Antibody Fv design against an HPr family phosphocarrier protein

The target is an HPr family phosphocarrier protein from Ruminococcus sp.

Target sequence: MVSKKVTLVNAQGFHMRPADDFVNAVKKFPCKVTMMHNGKSVNLMNKMFIIASAIKCGQEVEIICDGPEEEAALAELTGMIENGFGE

Starting Fv, numbered sequentially along each chain (H: heavy, L: light; target residues have no prefix): VH: QVQLVQSGAEVKKPGSSVKVSCKASGGTFKHSIDSWVRQAPGQGLEWMGGIVLHIGEANYAQKFQGRVTITADESTSTAYMELSSLRSEDTAVYYCARIQVKEVGGRIVFDYQLEIWGQGTTVTVSS VL: QSALTQPASVSASPGQSITISCTGTSSDVIYKGGVSWYQQHPGKAPKLLIFDTDKRPSGVSHRFSGSKSGNTASLTISGLQAEDEADYYCASDDDDSYDVFGTGTKVTVL

Modelled complex:
Amino acid sequence: MVSKKVTLVNAQGFHMRPADDFVNAVKKFPCKVTMMHNGKSVNLMNKMFIIASAIKCGQEVEIICDGPEEEAALAELTGMIENGFGE
Amino acid sequence: QVQLVQSGAEVKKPGSSVKVSCKASGGTFKHSIDSWVRQAPGQGLEWMGGIVLHIGEANYAQKFQGRVTITADESTSTAYMELSSLRSEDTAVYYCARIQVKEVGGRIVFDYQLEIWGQGTTVTVSS
Amino acid sequence: QSALTQPASVSASPGQSITISCTGTSSDVIYKGGVSWYQQHPGKAPKLLIFDTDKRPSGVSHRFSGSKSGNTASLTISGLQAEDEADYYCASDDDDSYDVFGTGTKVTVL
């Protein structure tokens, strides 16, 4: 099990396109992925729940990967957030 | 005490459109995910799409893409589902459902245990 | 086709236990995601019984329990009562498959 805390840097945060891109990336990996925001987990299997969480620029999340390919998953998923989803 | 109240039954001709409303009453319900599910006579449940009320972002089932539009008015806690190009096989009961939220320490937290369904709206499509 | 298959009907006598299966057809739909279960009496809106595979909302009887193994989720109704006669649907919250309900199971109390 590996984890990393990362801060959103794109101006609109987890809006529709970043949420969709993130869900699709999570689904590529065989490990379990959990995202924590303000002490609560966010459902990563449905982009509507990520969007509804209204996670904004400057806010911190923790990404937790547990299982096969956990290190590769953590690197890719946190990289997406740190790169601001290319925005 | 929060209830979802849907608009009344409708009879429509093929090729027309229907717009069903779903309004929260009996409390504040500004932050939610609203889903639309239909059920044809004697058939199972079929998800059509949903909207995040406080954001205004909608997502649709592929089967209905291009025919369904889901919108929301957060100020009145009301969602709308419009289905166009109606056919006889669109005859069904149309339900809205919402996942309620809590505010904890000034933050929005989803309470996945608090799912509420509207009473249903019967739409009949016939010549 | 539905990605979630349920038996068409199940019946048992009062006091017995029944289990309703919900199986994904060929994907990780159930394996990776949570499963919800709904009860629907004739002419009524569905009622949520189980969310996130095995959790009950407040006010739902402990006679209803959920579980998951591999690509199959199960709803168990113990101590079957007459009012349990209804249709039951599973649903997945995996991917965009919040749009996927199971085929439905009619429960008959003999």

All structures and binding effects here are model predictions, not experimental findings.

The first mutant changes I to Q at position H:33, Y to M at H:112 and D to L at L:93. Predicted affinity falls sharply, and no reliable pose emerges. In the starting design, H:I33 rests against the helical residues M48, F49 and A52, H:Y112 touches F49, and L:D93 hydrogen-bonds to N43. Polar glutamine may suit that greasy patch poorly, and leucine cannot make the hydrogen bond.

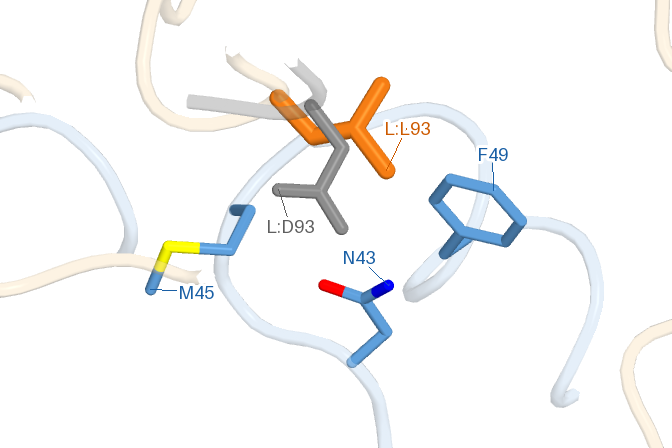
D to L at L:93 near N43, M45 and F49, with the old side chain gray, the new one orange and target residues blue. In every panel, a dashed line is a polar contact in that particular model; the description keeps to bonds found in a majority of the models.

The mutant with V to Y at H:52, H to V at H:54 and Y to T at L:98 is predicted to bind more weakly than the starting design. Its placement is uncertain. H:V52 lies against M48 and A52, where tyrosine may be too large, and valine cannot reproduce a side-chain hydrogen bond from H:H54 to the A52 backbone. L:Y98 has no consistent contact to lose.

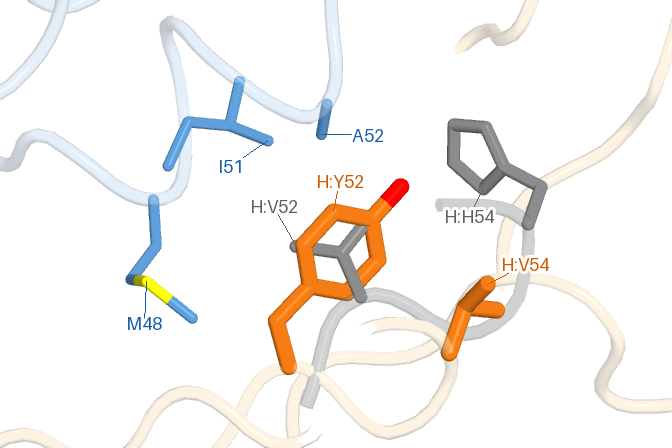
V to Y at H:52 and H to V at H:54, with M48, I51 and A52.

Changing T to I at H:28, I to F at H:108 and V to S at H:109 improves predicted binding. In CDR-H3, H:F108 reaches S53 and A54 at the helix end, where isoleucine made no lasting contact. H:S109 touches K40 as valine did, and H:28 stays off the target. The added ring surface is a plausible but unproven cause. This mutant becomes the working design.

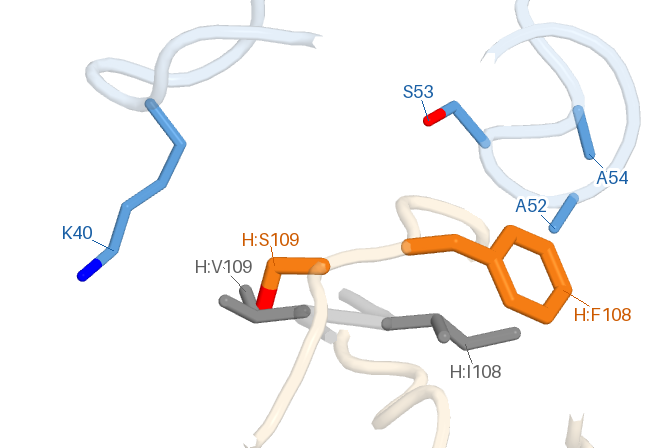
I to F at H:108 and V to S at H:109, with K40, A52, S53 and A54.

Against the target, the mutant with I to D at H:55, F to V at H:110 and D to W at L:93 is predicted to outperform the working design. H:55 still touches I51, and H:110 still touches F49 and A52. L:W93 gives up the N43 hydrogen bond but stays on F49, offering it a broad nonpolar face. Elsewhere, H:V52 reaches I51 and H:Y112 bonds to the N43 backbone. All three mutations carry forward.

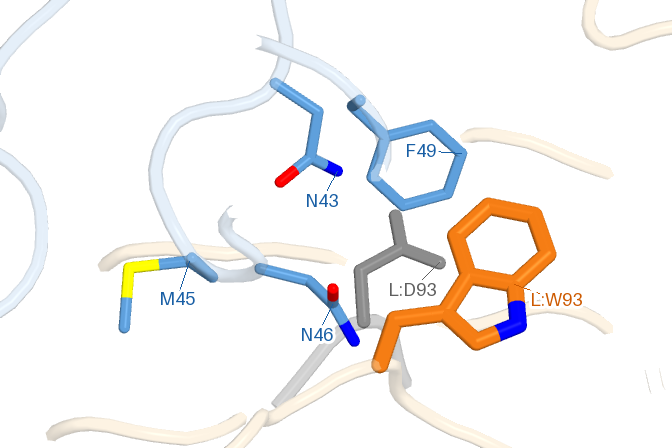
D to W at L:93, with N43, M45, N46 and F49.

Relative to the working design, the mutant with A to S at H:58, N to G at H:59 and Y to F at L:31 is expected to bind far worse. H:N59 lies against M48, which glycine only grazes, likely leaving the methionine less covered. H:S58 adds just faint contact with M16 and M48, and L:31 loses its slight touch on P30 and D66. The salt bridge from L:D94 to K27 also disappears.

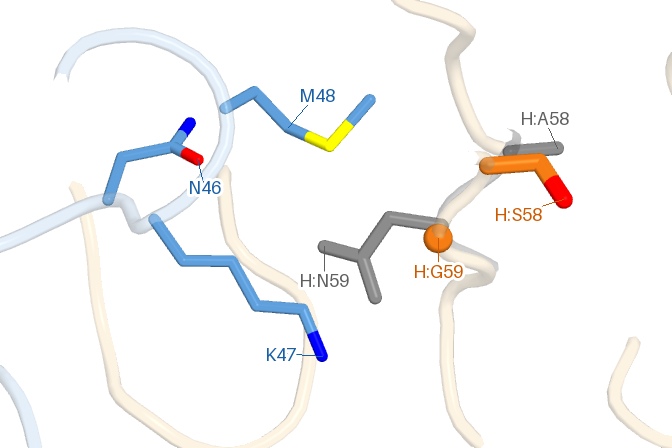
N to G at H:59 and A to S at H:58, with N46, K47 and M48.

Mutating G to S at H:50, D to F at L:95 and D to Y at L:96 greatly weakens predicted affinity. The model cannot place this mutant with confidence. Both CDR-L3 aspartates form salt bridges with K27 in the working design, which uncharged rings cannot do. H:G50 sits just beside M48, perhaps with little room for a side chain.

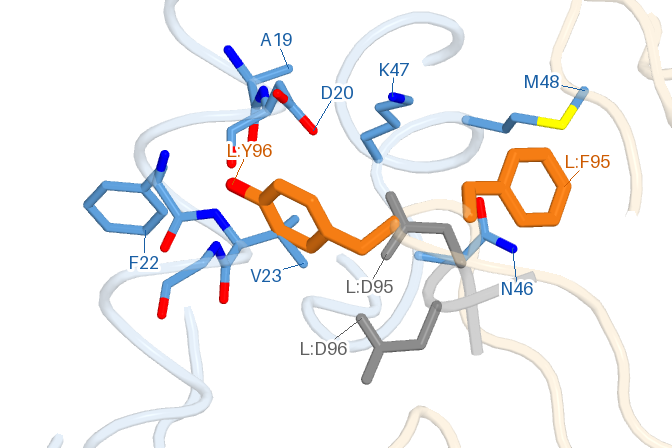
D to F at L:95 and D to Y at L:96, overlaid on the earlier pose near D20, V23, N46 and K47.

Reverting D to I at H:55, F to I at H:108 and W to D at L:93 is predicted to give much weaker binding. The isoleucines still reach the target, H:I55 at I51 and H:I108 at S53 and A54. L:D93 leaves F49 and hydrogen-bonds to N43 and N46. Aromatic surface may be worth more here than polar bonds, though the three reversions cannot be separated.

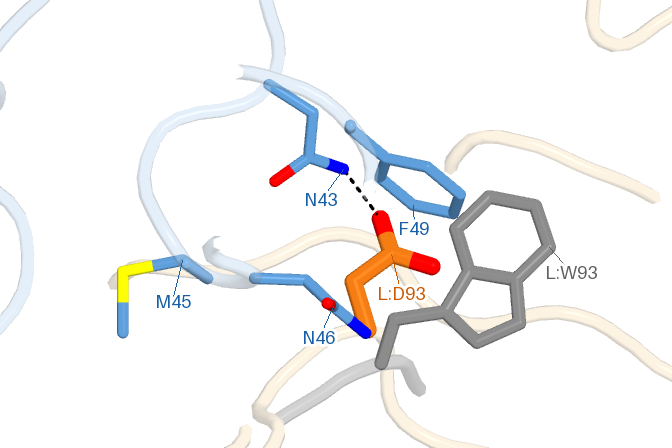
W to D at L:93, with N43, M45, N46 and F49.

Changing I to Y at H:33, S to R at H:109 and W to F at L:93 severely weakens modelled binding, leaving no dependable pose. Tyrosine may crowd the M48, F49 and A52 patch that isoleucine fits. Arginine would bring positive charge next to K40, and phenylalanine offers F49 a smaller ring than tryptophan.

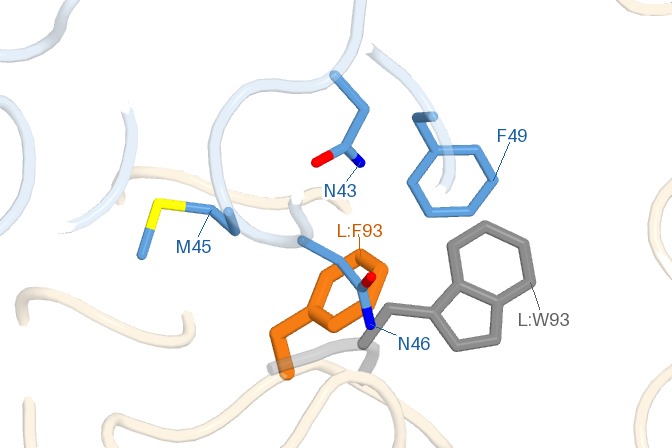
W to F at L:93, overlaid on the earlier pose with N43, M45, N46 and F49.

The mutant with V to L at H:52, F to Y at H:108 and D to E at L:95 is expected to perform far worse than the working design. It has no settled pose. The mutations are conservative, but each enlarges a contact residue: H:V52 on M48, I51 and A52, H:F108 on A54, and L:D95 on K27 and N46. This suggests a tight fit at one or more of these sites.

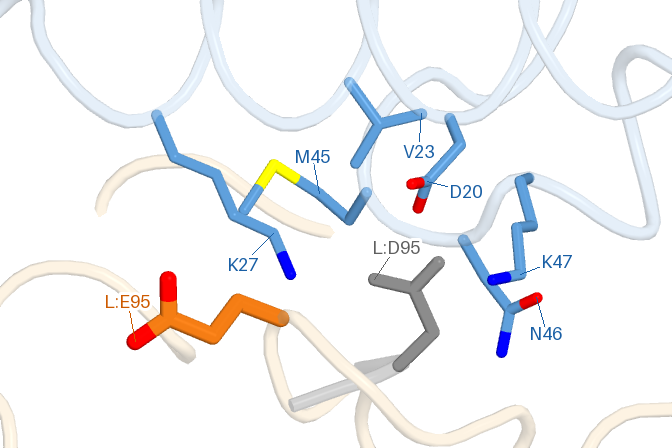
D to E at L:95, overlaid on the earlier pose with K27, M45, N46 and K47.

Relative to the working design, the mutant with G to L at H:50, I to F at H:99 and D to Q at L:96 is predicted to bind much worse. Again the pose is unresolved. Leucine adds bulk beside M48, and phenylalanine adds it where H:I99 already meets F49, so crowding is plausible. Glutamine removes a charge that pairs with K27.

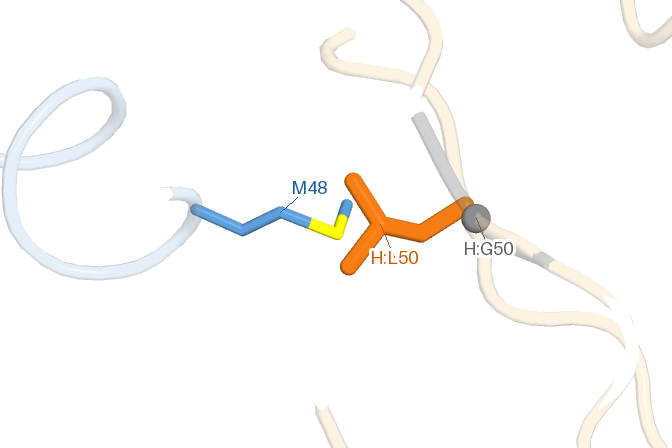
G to L at H:50, overlaid on the earlier pose beside M48.

Mutating V to T at H:101, Y to E at H:112 and G to P at L:34 improves predicted affinity. H:E112 keeps tyrosine's contact with F49 but releases N43, which L:P34 now touches, possibly while stiffening CDR-L1. H:101 loses a marginal contact with A52. L:W93 moves from F49 to K27 and M45, and L:Y98 reaches K47. L:D94 and L:D95 lose their salt bridges to K27, so those appear dispensable in this arrangement. This mutant becomes the working design.

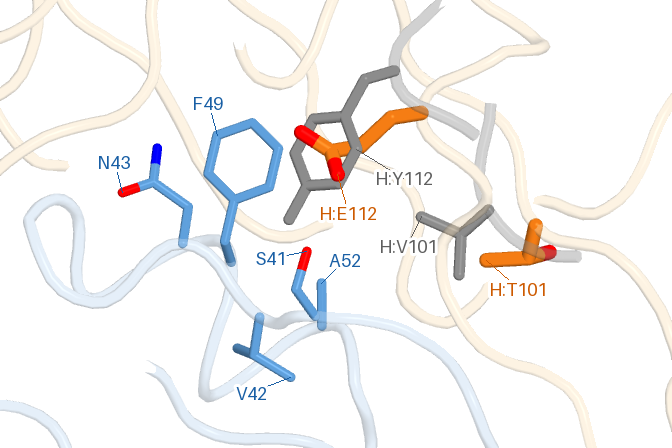
Y to E at H:112 and V to T at H:101, with S41, N43, F49 and A52.

The mutant with G to T at H:50, D to S at H:111 and Y to F at L:98 is expected to bind far more weakly. Serine loses the H:D111 salt bridge to K40, H:T50 still only skims M48, and L:98 moves from N46 and K47 to M48 and F49. The pose shifts, separating H:I33 from M48 and breaking the hydrogen bonds from H:N59 to K47 and L:K32 to K27. The lost charge pair and added bulk at H:50 may both contribute.

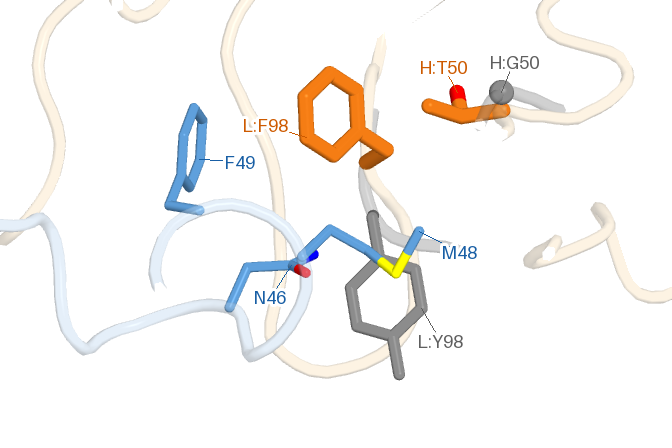
Y to F at L:98 and G to T at H:50, with the old binder overlaid on the new pose near N46, M48 and F49.

Changing I to E at H:33, Y to R at L:31 and D to H at L:52 drastically weakens predicted binding. No trustworthy pose is found. Glutamate would put a charge against M48, F49 and A52, where burial is likely costly. The light-chain mutations replace hydrogen-bonding residues: L:Y31 bonds to the D66 backbone and L:D52 to S41.

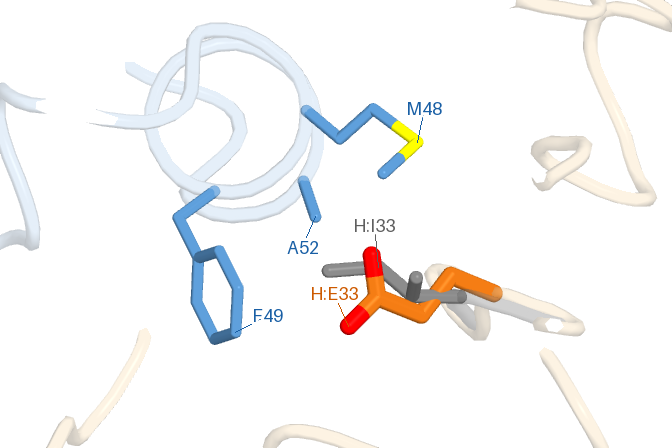
I to E at H:33, overlaid on the earlier pose with M48, F49 and A52.

Against the target, the mutant with I to V at H:51, S to P at H:109 and Y to K at L:31 is predicted to fare far worse. L:K31 loses the D66 backbone bond and brushes the target's K32, a like charge. Contacts say little about the others: H:51 remains marginal to M48, and H:109 is off the target before and after. Proline may reshape CDR-H3, since the pose shifts, H:V110 leaves A52 and H:E112 leaves F49.

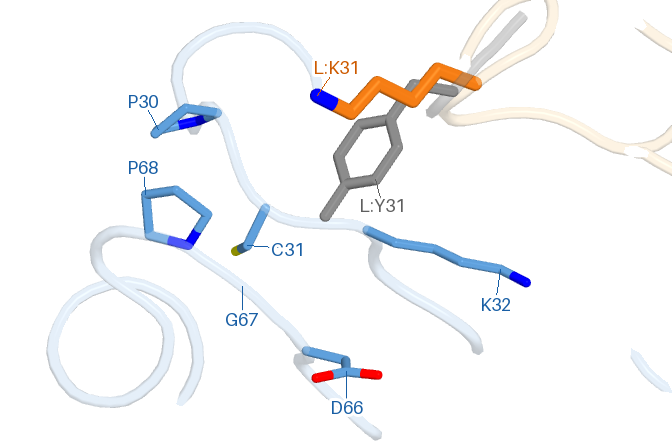
Y to K at L:31, with P30, K32, D66 and P68.

Relative to the working design, the mutant with R to F at H:107, K to R at L:32 and Y to N at L:98 is expected to bind about the same. H:F107 settles against H37, N38 and Q59, where arginine only grazed Q59. L:R32 keeps the backbone bond to F29 but not to K27, and L:N98 lets go of N46 and K47. Gains and losses may cancel, and the mutations are not kept.

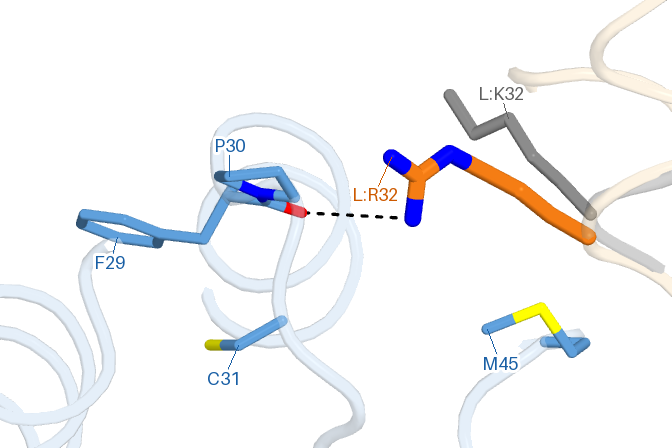
K to R at L:32, with the old binder overlaid on the new pose near F29, P30 and M45.

The best design has a confidently modelled interface and is predicted to bind far better than the start. It carries H:I28, H:D55, H:T101, H:F108, H:S109, H:V110, H:E112, L:P34 and L:W93.

Final sequence: VH: QVQLVQSGAEVKKPGSSVKVSCKASGGIFKHSIDSWVRQAPGQGLEWMGGIVLHDGEANYAQKFQGRVTITADESTSTAYMELSSLRSEDTAVYYCARIQTKEVGGRFSVDEQLEIWGQGTTVTVSS VL: QSALTQPASVSASPGQSITISCTGTSSDVIYKGPVSWYQQHPGKAPKLLIFDTDKRPSGVSHRFSGSKSGNTASLTISGLQAEDEADYYCASWDDDSYDVFGTGTKVTVL

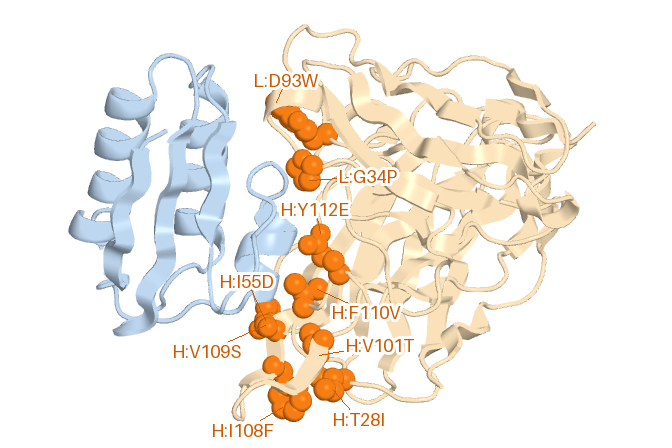
The final complex, with the target pale blue, the binder pale orange and side chains that differ from the start as orange spheres.

The predictions favor compact nonpolar side chains on the helical patch of M48, F49, I51 and A52: isoleucine at H:33 and H:99, and valine at H:52 and H:110. Beside M48, they favor glycine at H:50 and asparagine at H:59, which also bonds to K47. Around this core, they favor tryptophan at L:93 on K27 and M45, proline at L:34 on N43, and an acid at H:111 opposite K40. Hydrogen bonds from L:Y31 to D66, L:K32 to K27 and F29, and L:D52 to S41 complete the rim. Phenylalanine at H:108 accompanies a predicted gain, though it has no firm contact in the final model.

The predictions disfavor polar or bulky replacements at H:33, larger residues at H:50 and H:52, and replacing L:Y31, L:D95 or L:D96. Every mutant combines several mutations, so these preferences are inferences and no single mutation's effect is isolated.